# Substitutions in a minibinder against the phospholipase C delta-3 PH domain

The target is the PH domain of human 1-phosphatidylinositol 4,5-bisphosphate phosphodiesterase delta-3.

Target sequence: RAMLRGSRLRKIRSRTWHKERLYRLQEDGLSVWFQRRIPRAPSQHIFFVQHIEAVREGHQSEGLRRFGGAFAPARCLTIAFKGRRKNLDLAAPTAEEAQRWVRGLTKLRA

Starting minibinder sequence: MSRSEEMLVDFLSEVRKDPDFSPERVREAERNAALIRRLSPFFPSDEARVEAVDLLYEYFLDPH

Predicted structure:
């Protein structure tokens, strides 16, 4: 599926820093691998679907409301994590790709 | 202001406001930023300096 082949999603972190990275749902459906510029331990290149609290479409986080203005709301999503882990704010290349991630992760975490 | 300096200012702002950073981690980030500023005349271009600041972001502010 498209999520298993991976998507180049733009991570939005601050006013001046947003970077395109590869995100790939792993074949077991339990984790998402993501590209880092600086290699780290393997466990630092994944997040687990079970740790997702919510997947929100649009400019639904403080980060995207502040820094996501260059990206149409339909292209944007936020992954909120359980506990104190920071949100992951993303913009996909198209609204269709953003919707695939929102729907796919919402289904898998259920 | 140059692009690399704008990014460096933004980097320090993000580090200083992050409640998950210990004071020691903030000082480490500040020392790295100061080094990049001190070395500024030796960068061959602003694009090279942007790359250095990007590595600071990757190292300090990219938990996922």
């Amino acid at each position: 599926r498209a999520m298993l082949r991976g998507s180049r999603l733009r991570k939005i972190r601050s006013r001046t820093w947003h970077k395109e990275r590869l995100y790939r749902l792993q074949e077991d459906g339990l984790s998402v691998w993501f590209q880092r510029r600086i290699p780290r331990a393997p466990s630092q290149h994944i997040f687990f679907v079970q740790h997702i609290e919510a997947v929100r479409e649009g400019h639904q986080s403080e980060g995207l409301r502040r820094f996501g203005g260059a990206f149409a709301p339909a292209r944007c999503l936020t992954i909120a994590f359980k506990g104190r882990r920071k949100n992951l704010d993303l913009a996909a290349p198209t609204a269709e790709e953003a919707q695939r991630w929102v729907r796919g992760l919402t289904k898998l975490r259920a | 202001m140059s692009r690399s300096e704008e990014m460096l200012v933004d980097f320090l702002s993000e580090v200083r406001k992050d409640p998950d950073f210990s004071p020691e981690r903030v000082r480490e980030a500040e020392r790295n930023a100061a080094l990049i500023r001190r070395l500024s005349p030796f960068f061959p271009s602003d694009e090279a300096r942007v790359e250095a600041v990007d590595l600071l972001y990757e190292y300090f502010l990219d938990p996922h």

All structures and binding outcomes here are computed predictions rather than measurements.

## Step 1: K17R, D54E and L61A

The starting design is our first baseline. Binder K17, in helix 1, sits near the like-charged target R66. D54, in helix 3, hydrogen bonds to target W17 and forms salt bridges with target K19 and R37. L61, in the C-terminal tail, rests against target R13 and hydrogen bonds to it through its own backbone.

With all three substitutions, the design is predicted to bind worse, so the baseline stays. The variant has no reliable placement on the target, and the loss cannot be assigned to any one change.

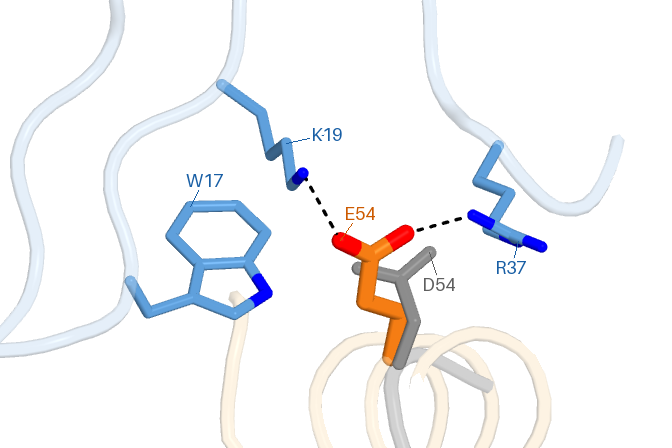
D54E beside target W17, K19 and R37, with the old side chain in gray, the new one in orange and target residues in blue. These views use one predicted model apiece and draw its polar contacts as dashes; only those that persist from model to model count as bonds in the text.

## Step 2: D54S

Here D54 alone changes, putting a small, neutral serine where aspartate meets target W17, K19 and R37. Predicted binding is worse, and aspartate is retained. The bound arrangement is too uncertain to read contacts from. Serine can hydrogen bond but cannot form salt bridges, so the missing charge is a likely cause.

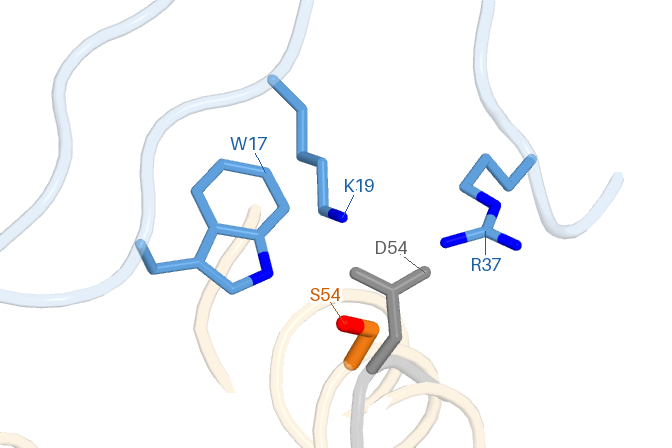
D54S with target W17, K19 and R37.

## Step 3: E6Y, D54F and D62E

Binder E6, in helix 1, pairs with target R15 and lies against target T16. D54 engages target W17, K19 and R37. In the tail, D62 forms salt bridges with target K11 and R21, while its backbone hydrogen bonds to target R36.

This combination is predicted to bind far worse and is dropped. No dependable complex emerges. Trading acids for aromatic rings beside basic target residues is plausibly costly, though the three effects cannot be separated.

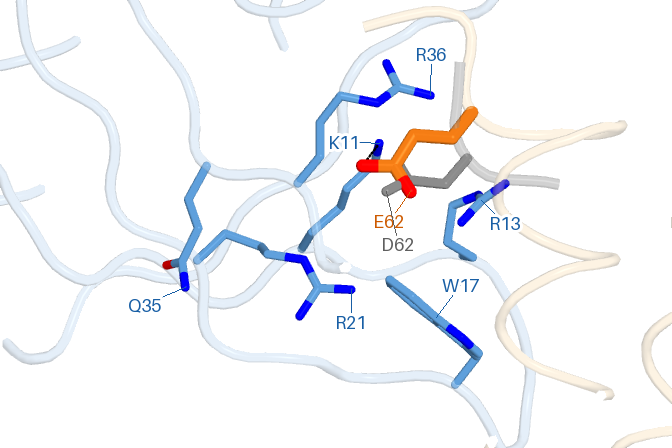
D62E among target K11, R13, W17, R21, Q35 and R36.

## Step 4: D18Y

Tyrosine replaces D18, which sits in the loop after helix 1 and forms salt bridges with target R13 and K86. The variant is predicted to bind worse, leaving the baseline unchanged. Its position on the target is uncertain, but a neutral ring presumably cannot replace the carboxylate's attraction to these positive side chains.

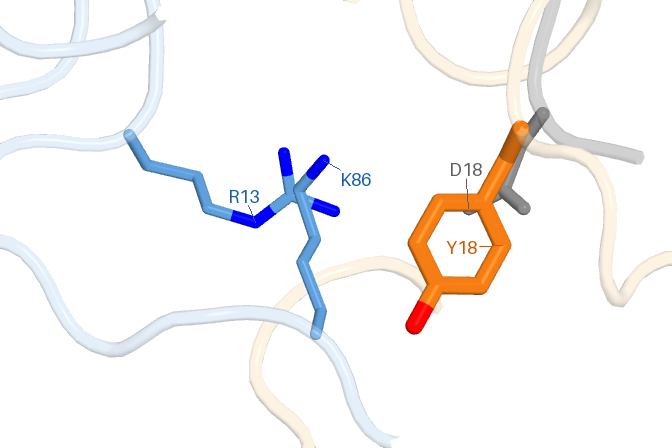
D18Y near target R13 and K86.

## Step 5: P63D

Tail residue P63, whose backbone hydrogen bonds to target R36, becomes aspartate. The design is predicted to bind better and becomes the baseline.

D63 forms salt bridges with target K11 and R13, and the backbone of neighboring H64 gains a hydrogen bond to target Y23. The added charge suits these basic surroundings. Removing proline's ring also frees the backbone, which may let the end of the tail settle more favorably.

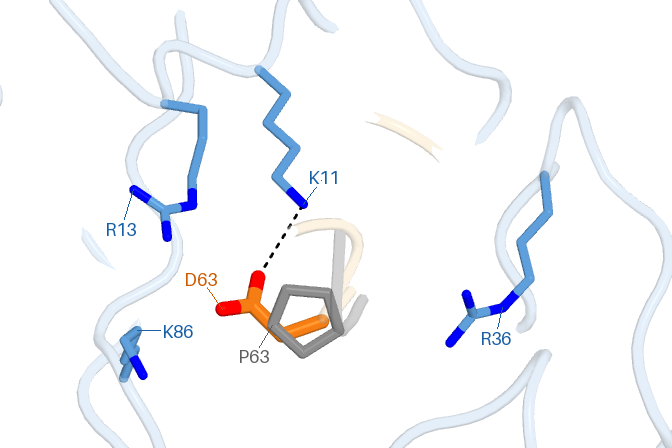
P63D with target K11, R13, R36 and K86.

## Step 6: E51D, L55I and H64Y

In helix 3, E51 forms a salt bridge with target R37, and L55 lies against target R37 and I38. The terminal H64 nestles among target F34, F81, R85 and L88. It also hydrogen bonds to the backbone of target K86 and, through its own backbone, to target Y23.

Together the substitutions are predicted to bind better, and all three are carried forward. D51 keeps the salt bridge, while I55 touches target R37 but not I38. Y64 preserves the hydrogen bonds and contacts target F34, F81, K86 and L88. Elsewhere, binder Y57 loses a hydrogen bond to target T16, and D63 loses its salt bridge with target R13. The larger ring at 64 may fill its largely hydrophobic site better, but no single substitution can take the credit.

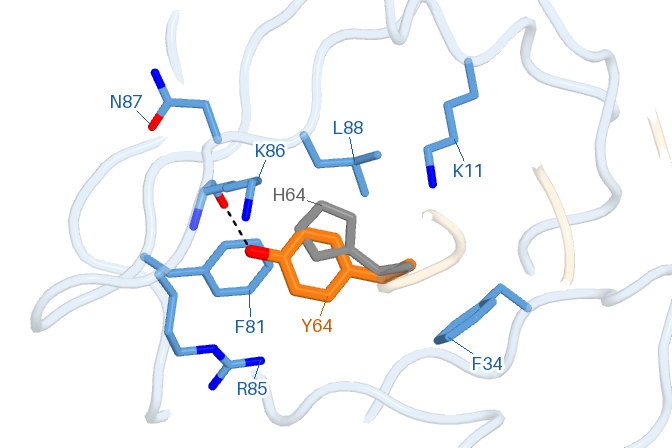
H64Y among target residues including F34, F81, R85, K86 and L88.

## Step 7: F21V

F21, in the loop after helix 1, has no lasting contact with the target. With valine there, the design is predicted to bind about as well as the baseline, which keeps phenylalanine.

V21 also makes no persistent contact. Binder D18 gains a salt bridge with target R13, the E58 backbone gains a hydrogen bond to target R40, and L61 stops resting against target R13. The neutral outcome fits a position outside the interface.

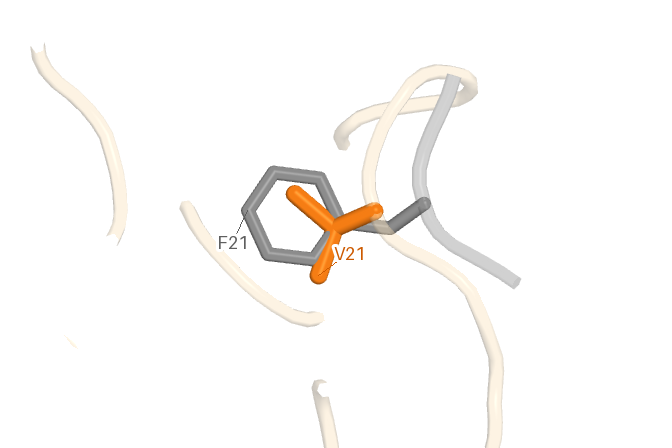
F21V, with no target residue near enough to be drawn.

## Step 8: F42L, D51E and D63P

F42, in helix 2, makes no sustained target contact. D51 pairs with target R37, and D63 now only grazes target K11, F34, R36 and K86. The substitutions at 51 and 63 restore the starting residues.

The result is predicted to bind far worse and is set aside. L42 stays out of the interface, E51 pairs with and lies against target R37, and the P63 backbone hydrogen bonds to target R36. The Y64 backbone gains hydrogen bonds to target K11 and R21. However, binder D10 loses its hydrogen bond to the target R15 backbone, and E58 loses contact with target W17 and K19. Given step 5, proline is a reasonable suspect, although this step does not isolate it.

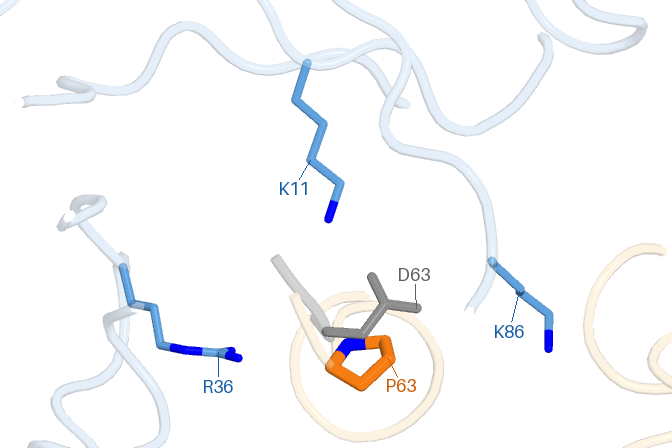
D63P beside target K11, R36 and K86.

## Step 9: Y64W

Tryptophan replaces the terminal tyrosine, which sits against target F34, F81, K86 and L88 and hydrogen bonds to the target K86 backbone. Binding is predicted to be worse, so Y64 stays.

W64 contacts target F34, F47, F81, R85 and L88, and its backbone hydrogen bonds to target K11, R21 and Y23. The bond to target K86 is gone, as is the salt bridge from binder E58 to target K19, though Y57 regains its bond to target T16. The bulkier ring may shift the tail unfavorably. Reaching additional residues need not mean a better fit.

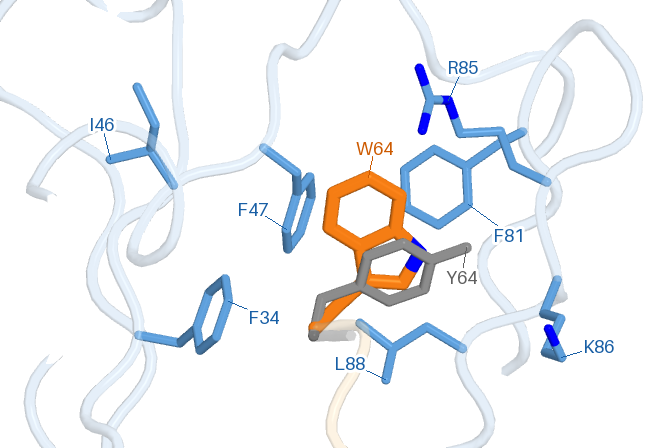
Y64W among target residues including F34, F47, F81, K86 and L88.

## Step 10: E58R

E58, in helix 3, forms salt bridges with target K19 and R21, lies against target W17, R37 and I38, and hydrogen bonds to the target R37 backbone. Arginine reverses its charge.

The variant is predicted to bind far worse and is not kept. It has no trustworthy bound structure, but repulsion from the surrounding basic target residues is a likely explanation.

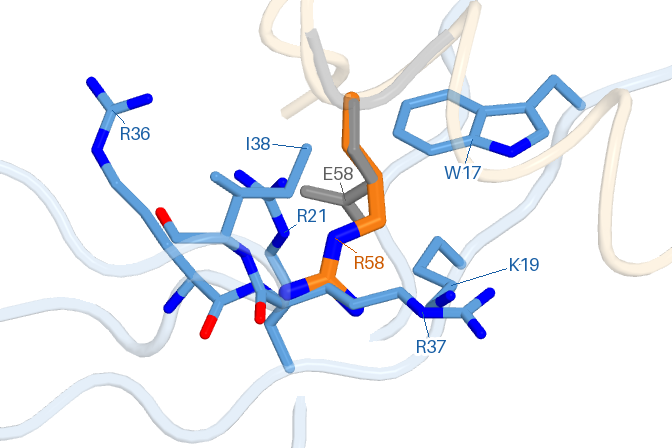
E58R laid onto the baseline's pose, with target W17, K19, R21, R36, R37 and I38.

## Step 11: D51A

Alanine replaces the helix 3 aspartate that pairs with target R37. The prediction is for worse binding, and D51 remains.

A51 only brushes target R37. Binder E58 also loses its salt bridge with target K19 and its hydrogen bond to the target R37 backbone. An acid at 51 may therefore help seat this stretch of helix, beyond supplying its own interaction.

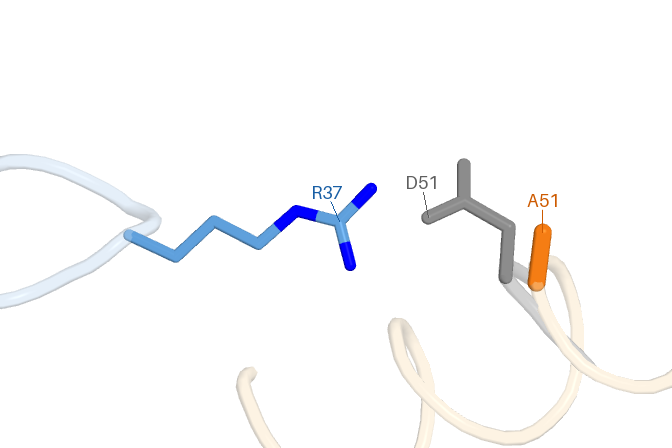
D51A next to target R37.

## Step 12: D63P

Proline now returns on its own, replacing an aspartate in light contact with target K11, F34, R36 and K86. This design is predicted to bind far worse, and the baseline holds.

The P63 backbone hydrogen bonds to target R36, but the Y64 backbone loses its bond to target Y23. E58 loses its links to target K19 and the target R37 backbone. Proline alone could thus account for the large loss in step 8. Since D63 touches the target so lightly, its value may lie in backbone freedom or longer-range charge attraction.

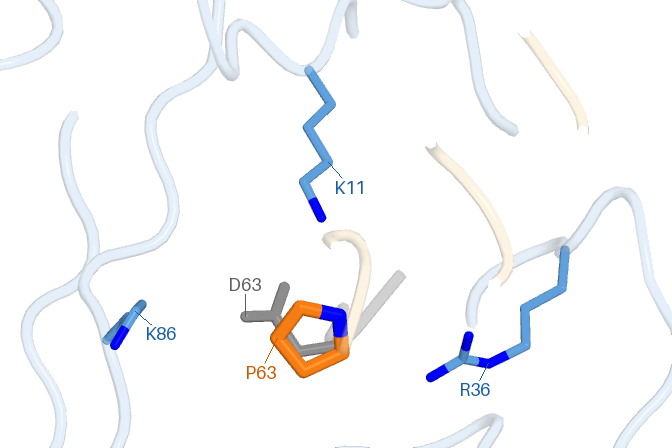
D63P with target K11, R36 and K86.

## Step 13: D54F

Phenylalanine alone replaces D54, the helix 3 partner of target W17, K19 and R37. Predicted binding is far worse, and the substitution is discarded.

F54 rests against target W17 and K19 without aspartate's hydrogen bond or salt bridges. Helix 1 contacts change too: binder R3, M7 and E14 gain interactions with target T16, W17 and K86, respectively, while D10 loses hydrogen bonds to target S14 and the backbone of target R15 and T16. Nonpolar contact apparently cannot make up for the lost polar network.

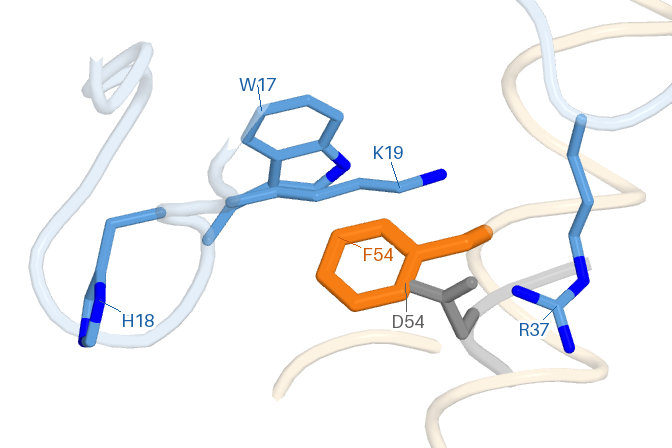
D54F beside target W17, H18, K19 and R37.

## Step 14: D62P

In the current baseline, tail residue D62 forms salt bridges with target K11, R21 and R36, and its backbone hydrogen bonds to that same R36. With proline here, the design is predicted to bind far worse, so D62 is retained.

P62 keeps the backbone bond and touches target R40, but the salt bridges vanish. Binder D10 loses the same hydrogen bonds as in step 13, while E14, Y57 and E58 gain contacts with target K86, R13 and R40, respectively. Both the lost charge and a stiffer tail may contribute.

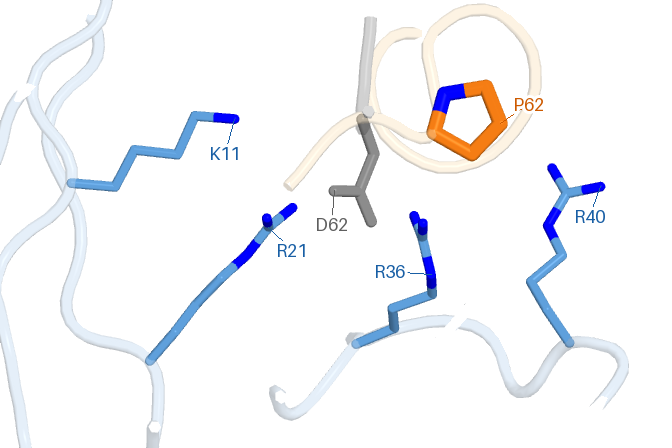
D62P with target K11, R21, R36 and R40.

## Step 15: D54L

Leucine, branched like aspartate but nonpolar, takes the place of D54 beside target W17, K19 and R37. It is predicted to bind far worse and is not carried forward. No well-defined complex is available to inspect, but the outcome suggests that a similar shape is insufficient without the carboxylate.

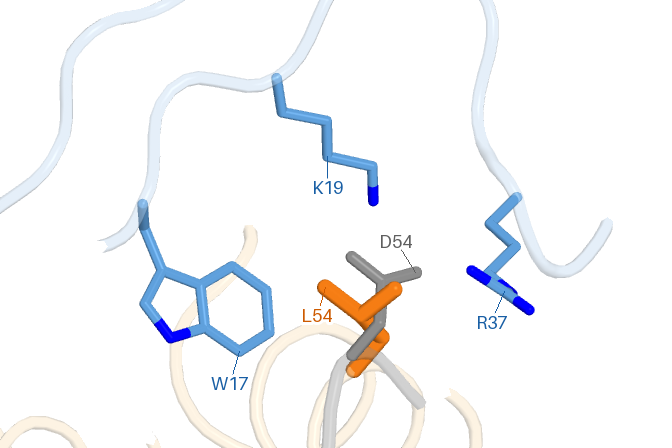
D54L near target W17, K19 and R37.

## Step 16: D54W

Tryptophan replaces the same aspartate, with its hydrogen bond to target W17 and salt bridges to target K19 and R37. Far worse binding is again predicted, and D54 stays.

The variant's placement is unresolved. Every single substitution tried at 54 removes the negative charge and lowers predicted binding, which points to charge as the shared cause. Bulk may add to the cost.

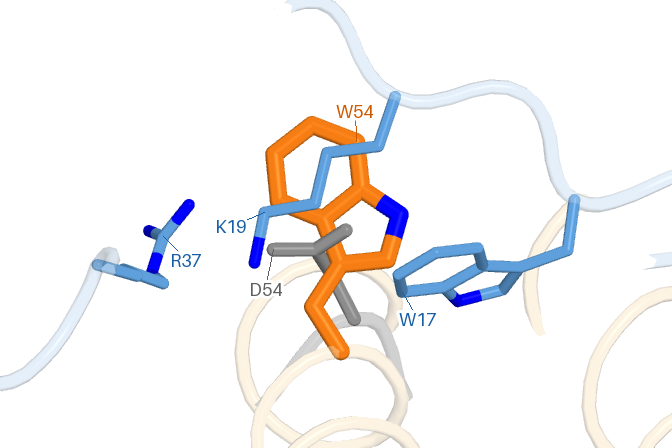
D54W with target W17, K19 and R37.

## Step 17: Y57F

Y57, in helix 3, lies against target W17 and hydrogen bonds to target S14. Phenylalanine keeps the ring and removes the hydroxyl. This variant is predicted to bind better and becomes the baseline.

F57 still contacts target W17, and binder D10 now also rests against target R15. D10 itself hydrogen bonds to target S14, so the hydroxyl may have added too little to repay the cost of removing it from water. The contacts alone do not settle this.

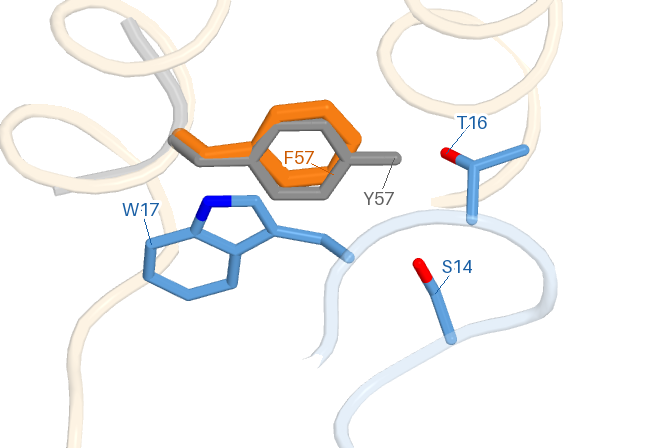
Y57F beside target S14, T16 and W17.

## Step 18: D51Y

Tyrosine replaces D51, the salt-bridge partner of target R37 in helix 3. The design is predicted to bind worse, and the baseline is unchanged.

Y51 makes only glancing contact with target R37. Binder I55 loses contact with that arginine, and E58 exchanges a hydrogen bond to its backbone for a salt bridge with its side chain. D62 gains contact with target W17. Since both alanine and tyrosine fall short at 51, the missing charge is a likelier explanation than size.

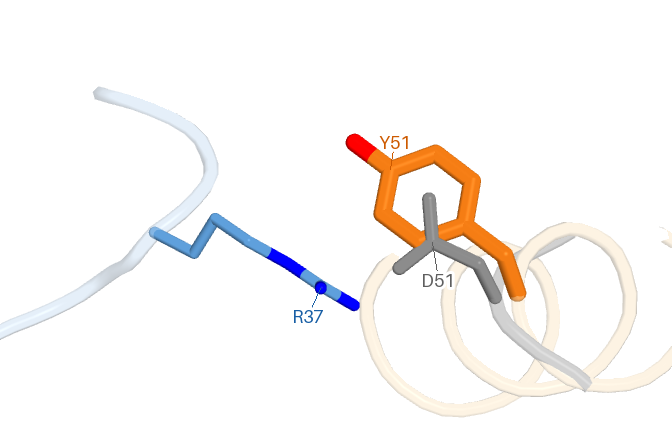
D51Y next to target R37.

## Step 19: L61Q

Glutamine replaces tail residue L61, which lies along target R13 and hydrogen bonds to it through the binder backbone. Binding is predicted to be worse, so leucine stays.

Q61 keeps those interactions and adds a side-chain hydrogen bond to target R13, and the D51 backbone gains one to target R37. However, D62 loses its salt bridge with target R36. The new hydrogen bonds, which compete with water, may not offset that loss and the reduced hydrophobic character at 61.

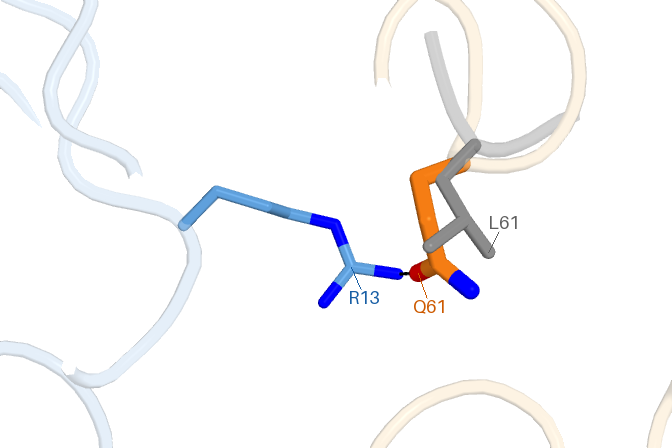
L61Q beside target R13.

## The design with E51D, L55I, Y57F, P63D and H64Y

The best design is the baseline from step 17, which also carries the substitutions from steps 5 and 6. It is predicted to bind far better than the starting design, and its interface is modelled with confidence.

Final sequence: MSRSEEMLVDFLSEVRKDPDFSPERVREAERNAALIRRLSPFFPSDEARVDAVDILFEYFLDDY

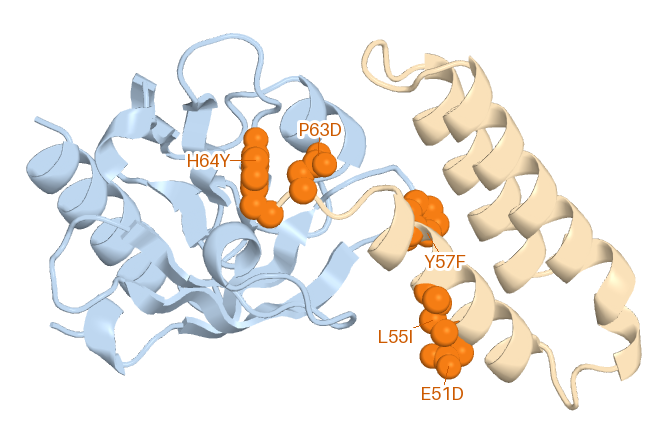
The whole final complex, with the target in pale blue, the binder in pale orange and side chains that differ from the start as orange spheres.

## What this target wants from a binder

The predictions favor acidic side chains placed against the target's basic surface. In helix 3, D54 and E58 engage the patch formed by target W17, K19, R21 and R37, supported by D51. In the tail, D62 pairs with target K11, R21 and R36, while D18 reaches target K86 from the loop after helix 1. Binder E6, D10 and E14 line the target loop from R13 to T16, although none was changed alone.

Nonpolar groups are favored at particular sites: phenylalanine over tyrosine at 57, against target W17, and leucine over glutamine at 61, against target R13. At 64, tyrosine is preferred to tryptophan beside target F34, F81 and L88. Its advantage over histidine remains entangled with E51D and L55I.

The predictions argue against neutral replacements for the acids at 18, 51 and 54, especially large hydrophobic residues at 54, and against a positive charge at 58. They also strongly favor aspartate over proline at 62 and 63, probably because an acidic, less constrained tail can meet the basic target residues while seating its terminal ring.